# Fitting a Helical Minibinder to TsaE

The problem at this site is to cover greasy side chains while accommodating the charged ones beside them. Burying a hydrophobic surface is generally favorable, but shielding a charge from water is costly unless it finds a partner. The target is the tRNA threonylcarbamoyladenosine biosynthesis protein TsaE from Gemmatimonadota, and the binder is a 67-residue miniprotein. Every structure and binding effect described here is a computational prediction, not a measurement.

Target sequence: MAADSLGYLLGRGAPRAPDRDSLEAWGRALGAVLPRPVVITLEGDLGAGKTTLVRAICVGIGVAAIEAVTSPTFSIIQQYDAPRGPVIHADLYRLRSDAELEMLGWDELVEGAPVLLVEWPDRAVNTLPRDTIHVVLGHDPENADRRLLRIHAPTMR

Starting binder: MLTRRERYQKGLRIFLRLYRRYKGRDPELVRRLFQIFQALFPDFPVDDNNPDLTEEEREELREILAQ

In silico complex, binder last:
């Protein structure tokens, strides 16, 4: 049941060019059906909607203090309480080396987090599980109210 | 589950390990690593008398703080 819902949301149920309301609705639905453990990366330029989507996913997960879900660019890592275990939200934009990633205790964090949401994943992509869900957001050049949404999720079995 | 203090102590030991690895090779990286460590643990002042550290680790911290 939950695996069928996840597969639908990552495939046919994923909007191709959502407006903000559609992106947020999709994010909430996705958050409600995520397995544990799960890693999701969010790629996209500044203002492409990565943190908006993270917030929507956190609503679906059941994060209580949703107003605390903000971009962790300066803090690098934030943790949110949720009913089925913490959500770890990382923004790796400022990292310039593997040593800086090691300073985070990254390998242990990836191995132990029930839900890990990673903005700007470039430096860390080779450290992530093969079943990581990769979300890419872009601006729609034809419609400023929309985003282009692309998902790469490896075949699970 | 690690407490906030336990996470800090683990992070400090990771930083000191990286400091030892790079201090003679890449001073700019060492500065960036220290900035990241401070960003991760803003509520914990750096303390060269920390009783949870070995004397060698305390000496290394004194070197860092003297810069």
């Amino acid at each position: 049941m939950a695996a069928d819902s996840l597969g639908y949301l990552l495939g046919r149920g994923a909007p191709r060019a959502p407006d903000r309301d559609s992106l947020e609705a999709w994010g909430r639905a996705l958050g409600a059906v995520l397995p544990r453990p799960v890693v999701i990366t969010l790629e996209g330029d500044l203002g492409a909607g990565k943190t908006t989507l993270v917030r929507a996913i956190c609503v679906g997960i059941g994060v209580a203090a949703i107003e605390a879900v903000t971009s962790p660019t300066f803090s690098i890592i934030q943790q949110y309480d949720a009913p089925r275990g913490p959500v770890i939200h990382a923004d790796l934009y400022r990292l310039r080396s593997d040593a800086e990633l090691e300073m985070l205790g990254w390998d242990e964090l990836v191995e132990g987090a029930p839900v890990l949401l990673v903005e700007w994943p470039d430096r860390a992509v080779n450290t992530l599980p093969r079943d990581t869900i990769h979300v890419v957001l872009g601006h729609d050049p034809e419609n400023a109210d929309r985003r282009l949404l692309r998902i790469h999720a490896p075949t699970m079995r | 589950m690690l407490t906030r203090r336990e996470r800090y102590q683990k992070g400090l030991r990771i930083f000191l390990r990286l400091y030892r690895r790079y201090k003679g090779r890449d001073p700019e990286l060492v500065r960036r690593l220290f900035q990241i460590f401070q960003a991760l643990f803003p509520d914990f002042p750096v303390d060269d008398n920390n009783p949870d550290l070995t004397e060698e680790e305390r000496e290394e911290l004194r070197e860092i703080l003297a810069q």

The binder's first two helices gather around target Met103, with Ile14, Phe15, Leu18, Ile36 and Phe37 all touching it. Nearby, binder Arg17 and Arg21 pair with target Glu102, and binder Arg32 with target Glu100. All edits are to the binder.

## The N-terminus and the rim of the interface

The first design is Met1Phe/Ile64Val, at two positions with no steady target contact. Its predicted annotation is affinity-enhancing. Phe1 rests against target Pro86, while Val64, in helix 3, stays out of contact. Aromatic rings pair well with proline, so Phe1 is the likelier contributor, though neither edit is tested alone. Both are carried forward.

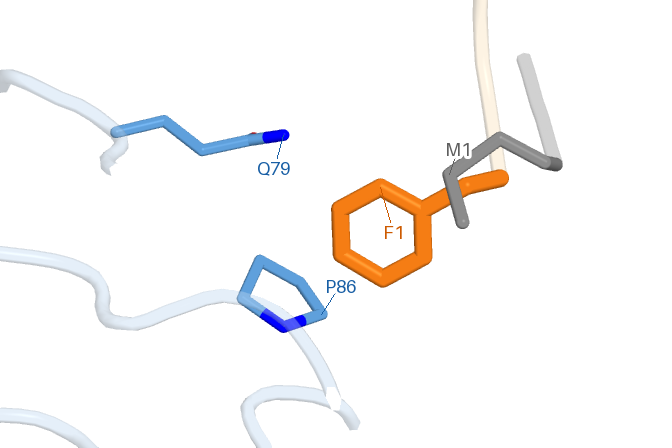
Met1Phe near target Gln79 and Pro86, with the old side chain gray, the new one orange and target residues blue. The close-ups each come from a single predicted structure, whose polar contacts are dashed; the description keeps to bonds found in a majority of the models.

Gln9Glu/Ala39Glu/Leu40Met changes a noncontacting residue in helix 1 and two residues in helix 2. Ala39 grazes target Phe74, Ser75, Ile76 and Arg94, and Leu40 lies against target Ile77 and Leu104. Relative to the best design so far, the combination is predicted to be highly detrimental to binding. Glu9 touches nothing, Glu39 only brushes Phe74 and Ser75, and Met40 keeps Leu104 but loses Ile77. An unpaired charge and thinner packing could both contribute.

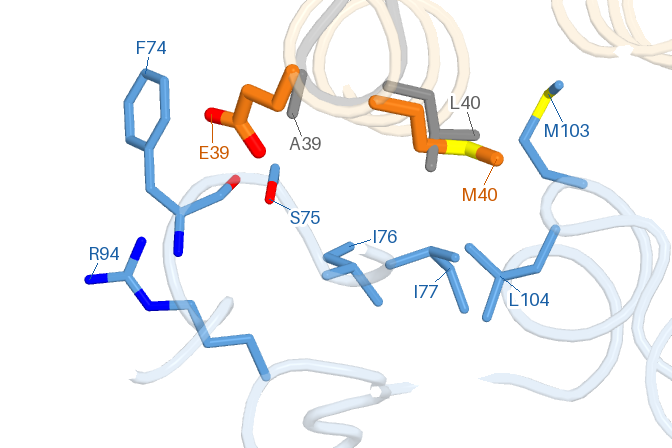
Leu40Met and Ala39Glu near target Phe74, Ser75, Ile77, Arg94 and Leu104.

Arg7Met/Pro45Glu replaces a helix 1 arginine that skims target Gln79 and a loop proline with no steady contact. In the model, the binder appears to bind less tightly. Neither new residue engages the target. Losing a potential hydrogen-bond donor or a loop-stiffening proline might matter, but the contacts say little.

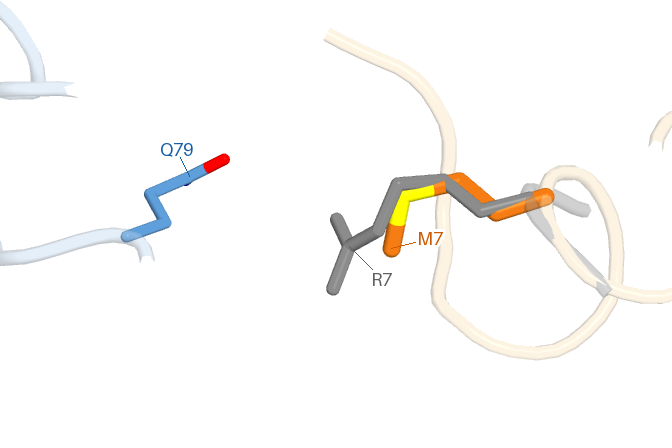
Arg7Met near target Gln79.

## Helix 1 beside Met103

Ile14Arg replaces one of the side chains covering target Met103. With it in place, predicted binding is about the same as for the best design so far. Arg14 keeps Met103, reaches target Gly105 and forms a salt bridge with target Glu108. Its long hydrocarbon stem can evidently stand in for isoleucine, and the cost of taking its charge out of water may offset the bridge. The edit is not kept.

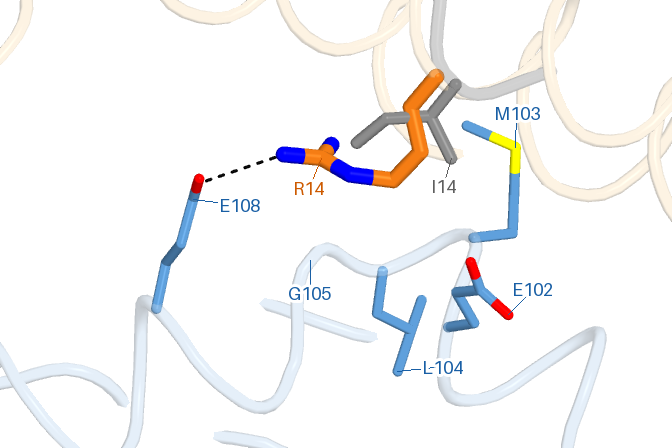
Ile14Arg beside target Met103, Gly105 and Glu108.

Gly11Thr adds a side chain where the binder has only glancing contact with target Met103. The computed comparison gives a large advantage to the best design so far. Thr11 still only grazes Met103, so the contacts do not explain the drop.

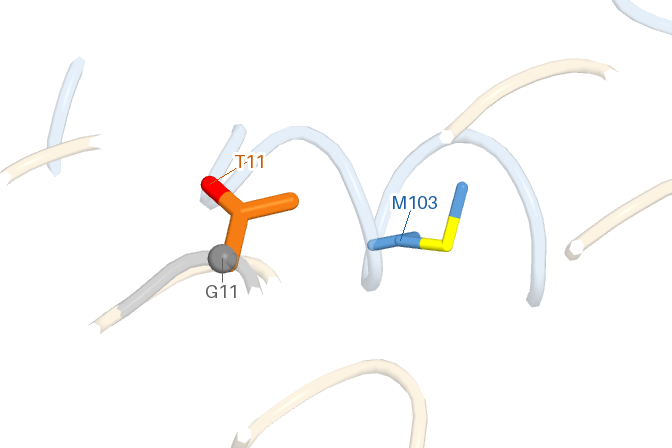
Gly11Thr beside target Met103.

## Helix 2 and its neighbors

Phe37Tyr/Ala39Gly/Leu40Phe alters the ring against target Met103, the alanine near the target's loops and the leucine against target Ile77 and Leu104. The predicted annotation is strongly affinity-reducing. The model cannot place this binder with confidence. A buried hydroxyl, a helix-loosening glycine and a bulkier ring are all plausible causes.

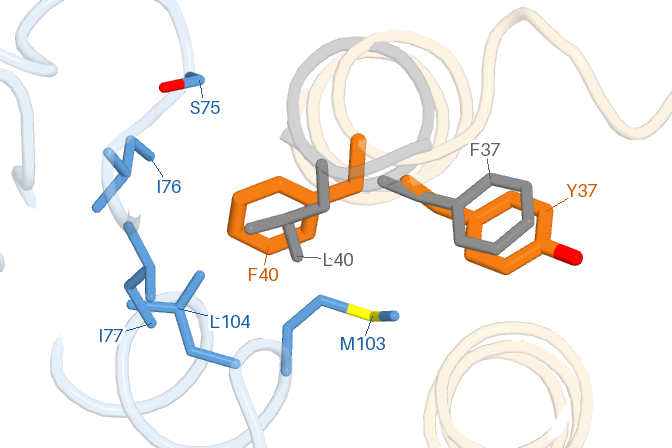
Leu40Phe and Phe37Tyr near target Ile77, Met103 and Leu104.

Ala39Glu now comes alone, replacing the methyl group near target Phe74 and Arg94. It is predicted to be highly detrimental relative to the best design so far. Glu39 does form a salt bridge with Arg94, so an attractive contact is no guarantee of a gain. Perhaps this arrangement of the helices accommodates the longer side chain poorly.

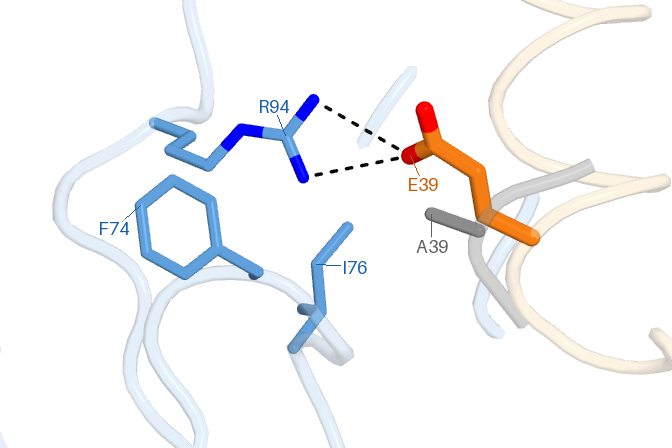
Ala39Glu near target Phe74, Ile76 and Arg94.

## Across both helices

Lys10Leu/Leu18Arg/Ala39Asp replaces a lysine paired with target Glu108, a leucine against target Glu102 and Met103, and the same helix 2 alanine. The modelled binder appears to bind far less tightly, and no reliable pose emerges. Putting a charge beside Met103 at position 18 may be costly, but the lost salt bridge and the new aspartate are also suspects.

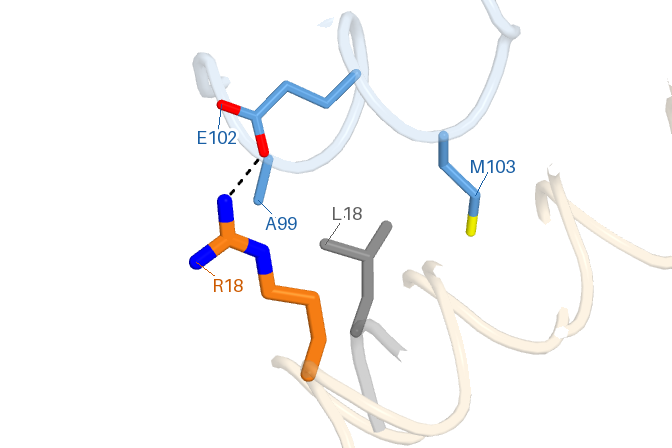
Leu18Arg near target Ala99, Glu102 and Met103.

Gly11Thr/Ile14Arg/Ala39Glu combines three familiar edits, two beside target Met103 and one near target Arg94. With these in place, predicted binding is stronger than for the best design so far, and all three are carried forward. Thr11 now sits firmly against Met103. Arg14 spans target Met103, Leu104 and Gly105 and pairs with target Glu108, while Glu39 leans on target Phe74 and pairs with Arg94.

Contacts shift elsewhere too. Binder Phe1, Leu18 and Leu40 gain target Gly112, Ala99 and Ser75, respectively, while binder Lys10, Tyr22 and Ile36 lose target Glu108, Ala99 and Ile76. This suggests that the binder settles into a slightly different position, one that suits edits that were neutral or very harmful on their own.

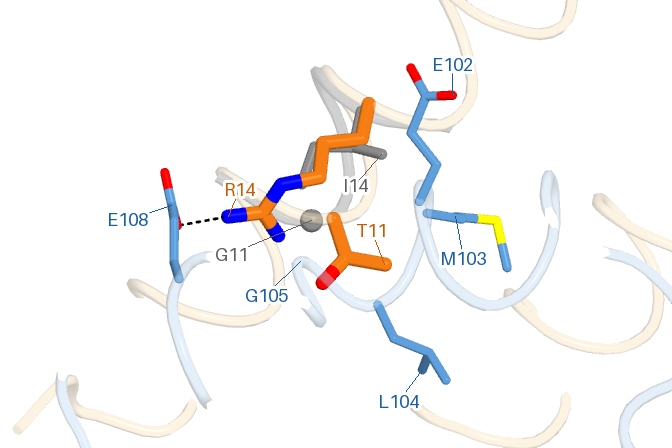
Ile14Arg and Gly11Thr beside target Met103, Leu104, Gly105 and Glu108.

## Position 40 and the target loop

Leu40Met returns alone, at a leucine that now lies against target Ser75 and Ile76. The computed advantage goes to the variant, which becomes the best design so far. Met40 keeps both contacts and adds target Leu104, probably because its flexible, unbranched chain reaches farther. Binder Arg7 also settles against target Ile77, and both Arg7 and the binder's Leu2 backbone gain hydrogen bonds to target Gln79. The earlier design containing Met40 had different surroundings and also carried Ala39Glu, which was very harmful alone in that setting.

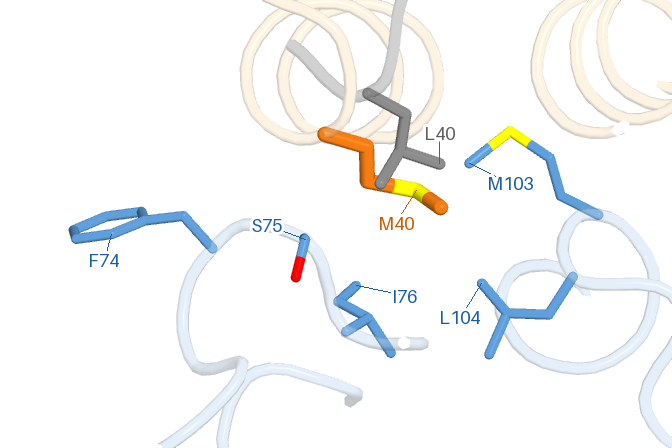
Leu40Met beside target Ser75, Ile76 and Leu104.

Met40Gln puts a polar side chain of similar length against target Ser75, Ile76 and Leu104. Its predicted annotation is affinity-reducing. Gln40 keeps those neighbors and hydrogen-bonds to the backbone of target Phe74, a residue that binder Glu39 also leans on. However, binder Leu2 and Arg7 lose their hold on the target strand. An amide probably suits this greasy spot less well than methionine does.

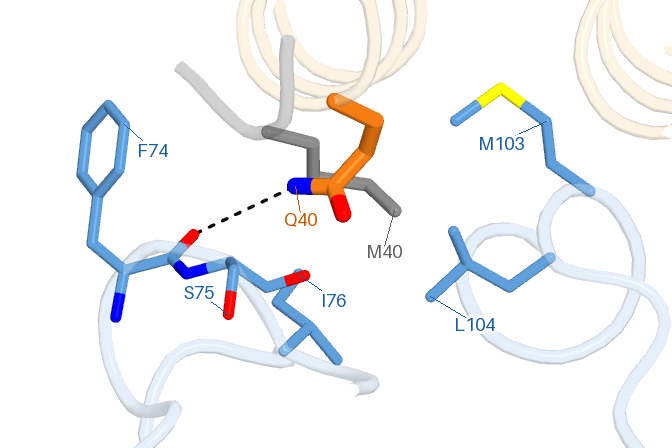
Met40Gln near target Phe74, Ser75, Ile76 and Leu104.

Arg14Tyr/Glu39Ser/Met40Leu replaces both residues that touch target Leu104, along with the partner of target Arg94. The set is predicted to be highly detrimental relative to the best design so far. Tyr14 hydrogen-bonds to target Glu108 and Ser39 to Arg94, but neither Tyr14 nor Leu40 reaches Leu104. The strand contacts of binder Leu2 and Arg7 also disappear. The new hydrogen bonds seem a poor exchange for packing and a salt bridge.

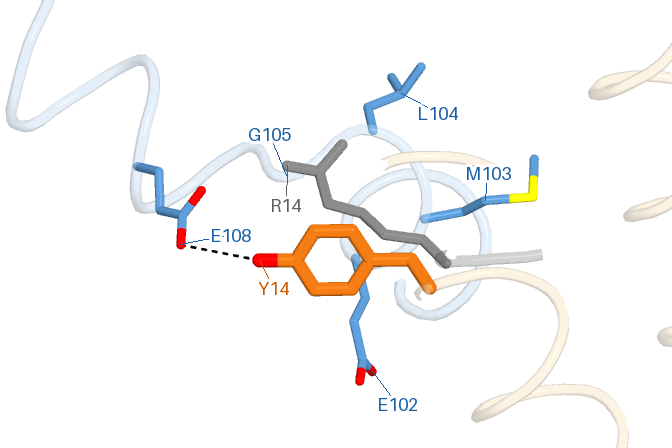
Arg14Tyr near target Met103, Leu104, Gly105 and Glu108.

## Along the target helix

Leu33Lys/Ile36Gln/Glu39Gln changes two side chains lying against target Glu100 and Met103, with Leu33 also touching target Ala99, and removes the charge paired with target Arg94. In the prediction, the binder appears to bind far less tightly. Its placement becomes uncertain, plausibly because polar groups now occupy the hydrophobic center, though no single edit can be blamed.

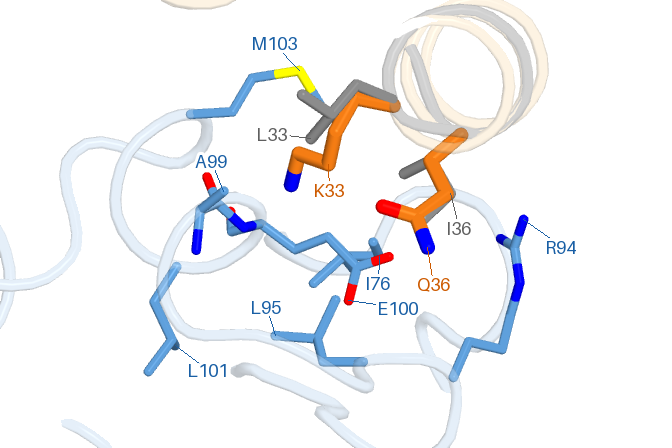
Leu33Lys and Ile36Gln, with the variant laid onto the earlier design's pose, near target Ala99, Glu100 and Met103.

Thr11Ala/Arg14Ser/Arg32Tyr shortens two residues covering target Met103. It also replaces Arg32, which pairs with target Glu100 and hydrogen-bonds to the backbone of target Arg94, despite lying close to the like charge of target Arg96. With these edits in place, predicted binding is much weaker than for the best design so far. No dependable pose results, perhaps because packing and a polar anchor are removed together.

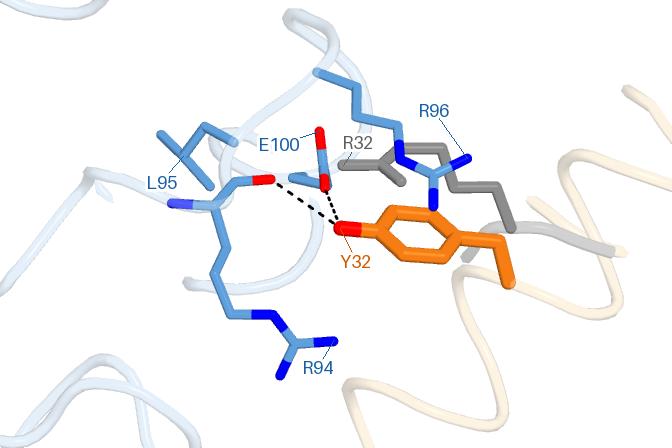
Arg32Tyr near target Arg94, Arg96 and Glu100.

Leu33Glu alone changes the leucine against target Ala99, Glu100 and Met103. The computed comparison heavily favors the best design so far, and the variant has no convincing docked position. A carboxylate here would probably be partly buried and repelled by Glu100. Together with the Lys33 design, this suggests that the position needs a nonpolar side chain.

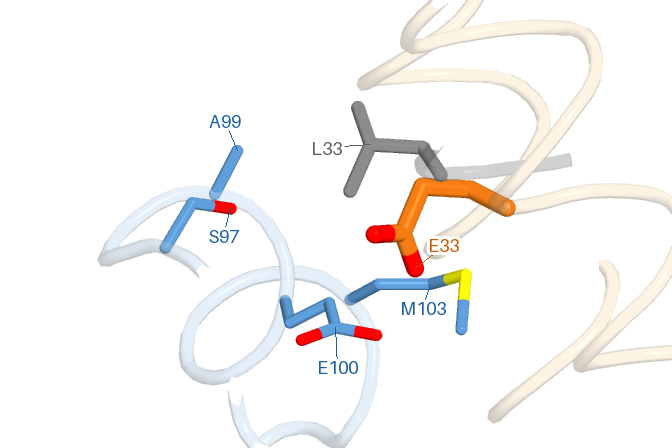
Leu33Glu near target Ala99, Glu100 and Met103.

Leu2Thr/Arg14Tyr edits a loop residue whose backbone bonds to target Gln79 and the arginine spanning target Met103, Leu104 and Gly105. The predicted annotation is affinity-reducing. Thr2 preserves the backbone bond, while Tyr14 again misses Leu104. That lost contact is a plausible cause, although tyrosine is never tested alone.

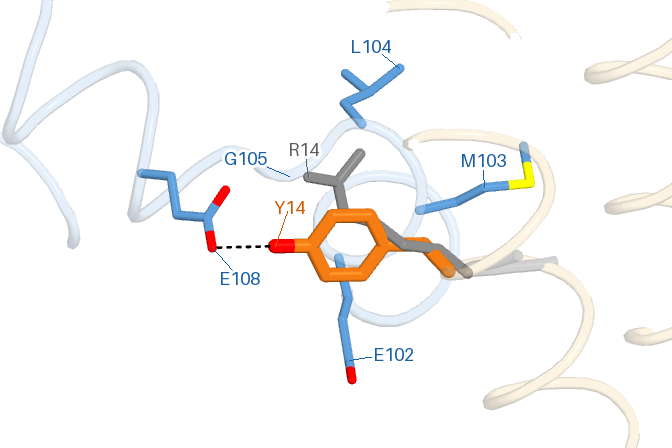
Arg14Tyr beside target Met103, Leu104 and Gly105.

## What the target wants

The best design overall carries Met1Phe/Gly11Thr/Ile14Arg/Ala39Glu/Leu40Met/Ile64Val. It has a confidently modelled interface and is predicted to bind far better than the starting binder.

Final binder: FLTRRERYQKTLRRFLRLYRRYKGRDPELVRRLFQIFQEMFPDFPVDDNNPDLTEEEREELREVLAQ

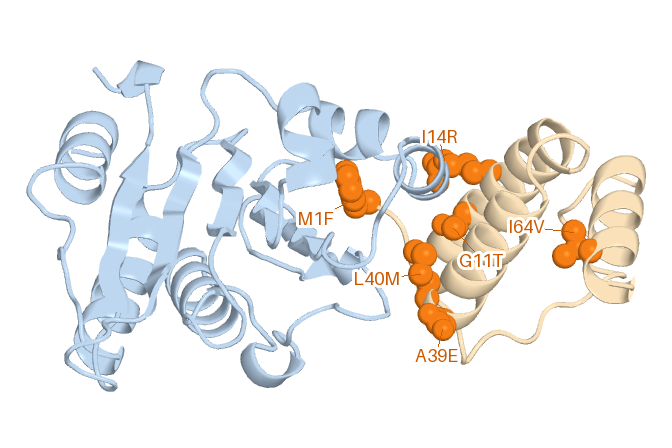
The whole final complex, with the target pale blue, the binder pale orange and side chains that differ from the start as orange spheres.

The predictions favor a largely hydrophobic cover for target Met103, built from binder Phe15, Leu18, Leu33, Ile36 and Phe37 and extended by Thr11 and the stem of Arg14. They favor a flexible, nonpolar methionine at binder position 40, reaching target Leu104. At the N-terminus, the ring of binder Phe1 lies against target Gln79, Pro86, Ile88 and Gly112, while binder Arg7 and the Leu2 backbone hydrogen-bond to Gln79.

Around the rim, the favored design matches charges: binder Arg21 with target Glu102, binder Arg32 with target Glu100, and binder Glu39 with target Arg94. Thr11 and Glu39 are favored only when combined with each other and Arg14. The predictions argue against introducing either alone, placing charge at position 33, or trading hydrophobic packing for an extra hydrogen bond.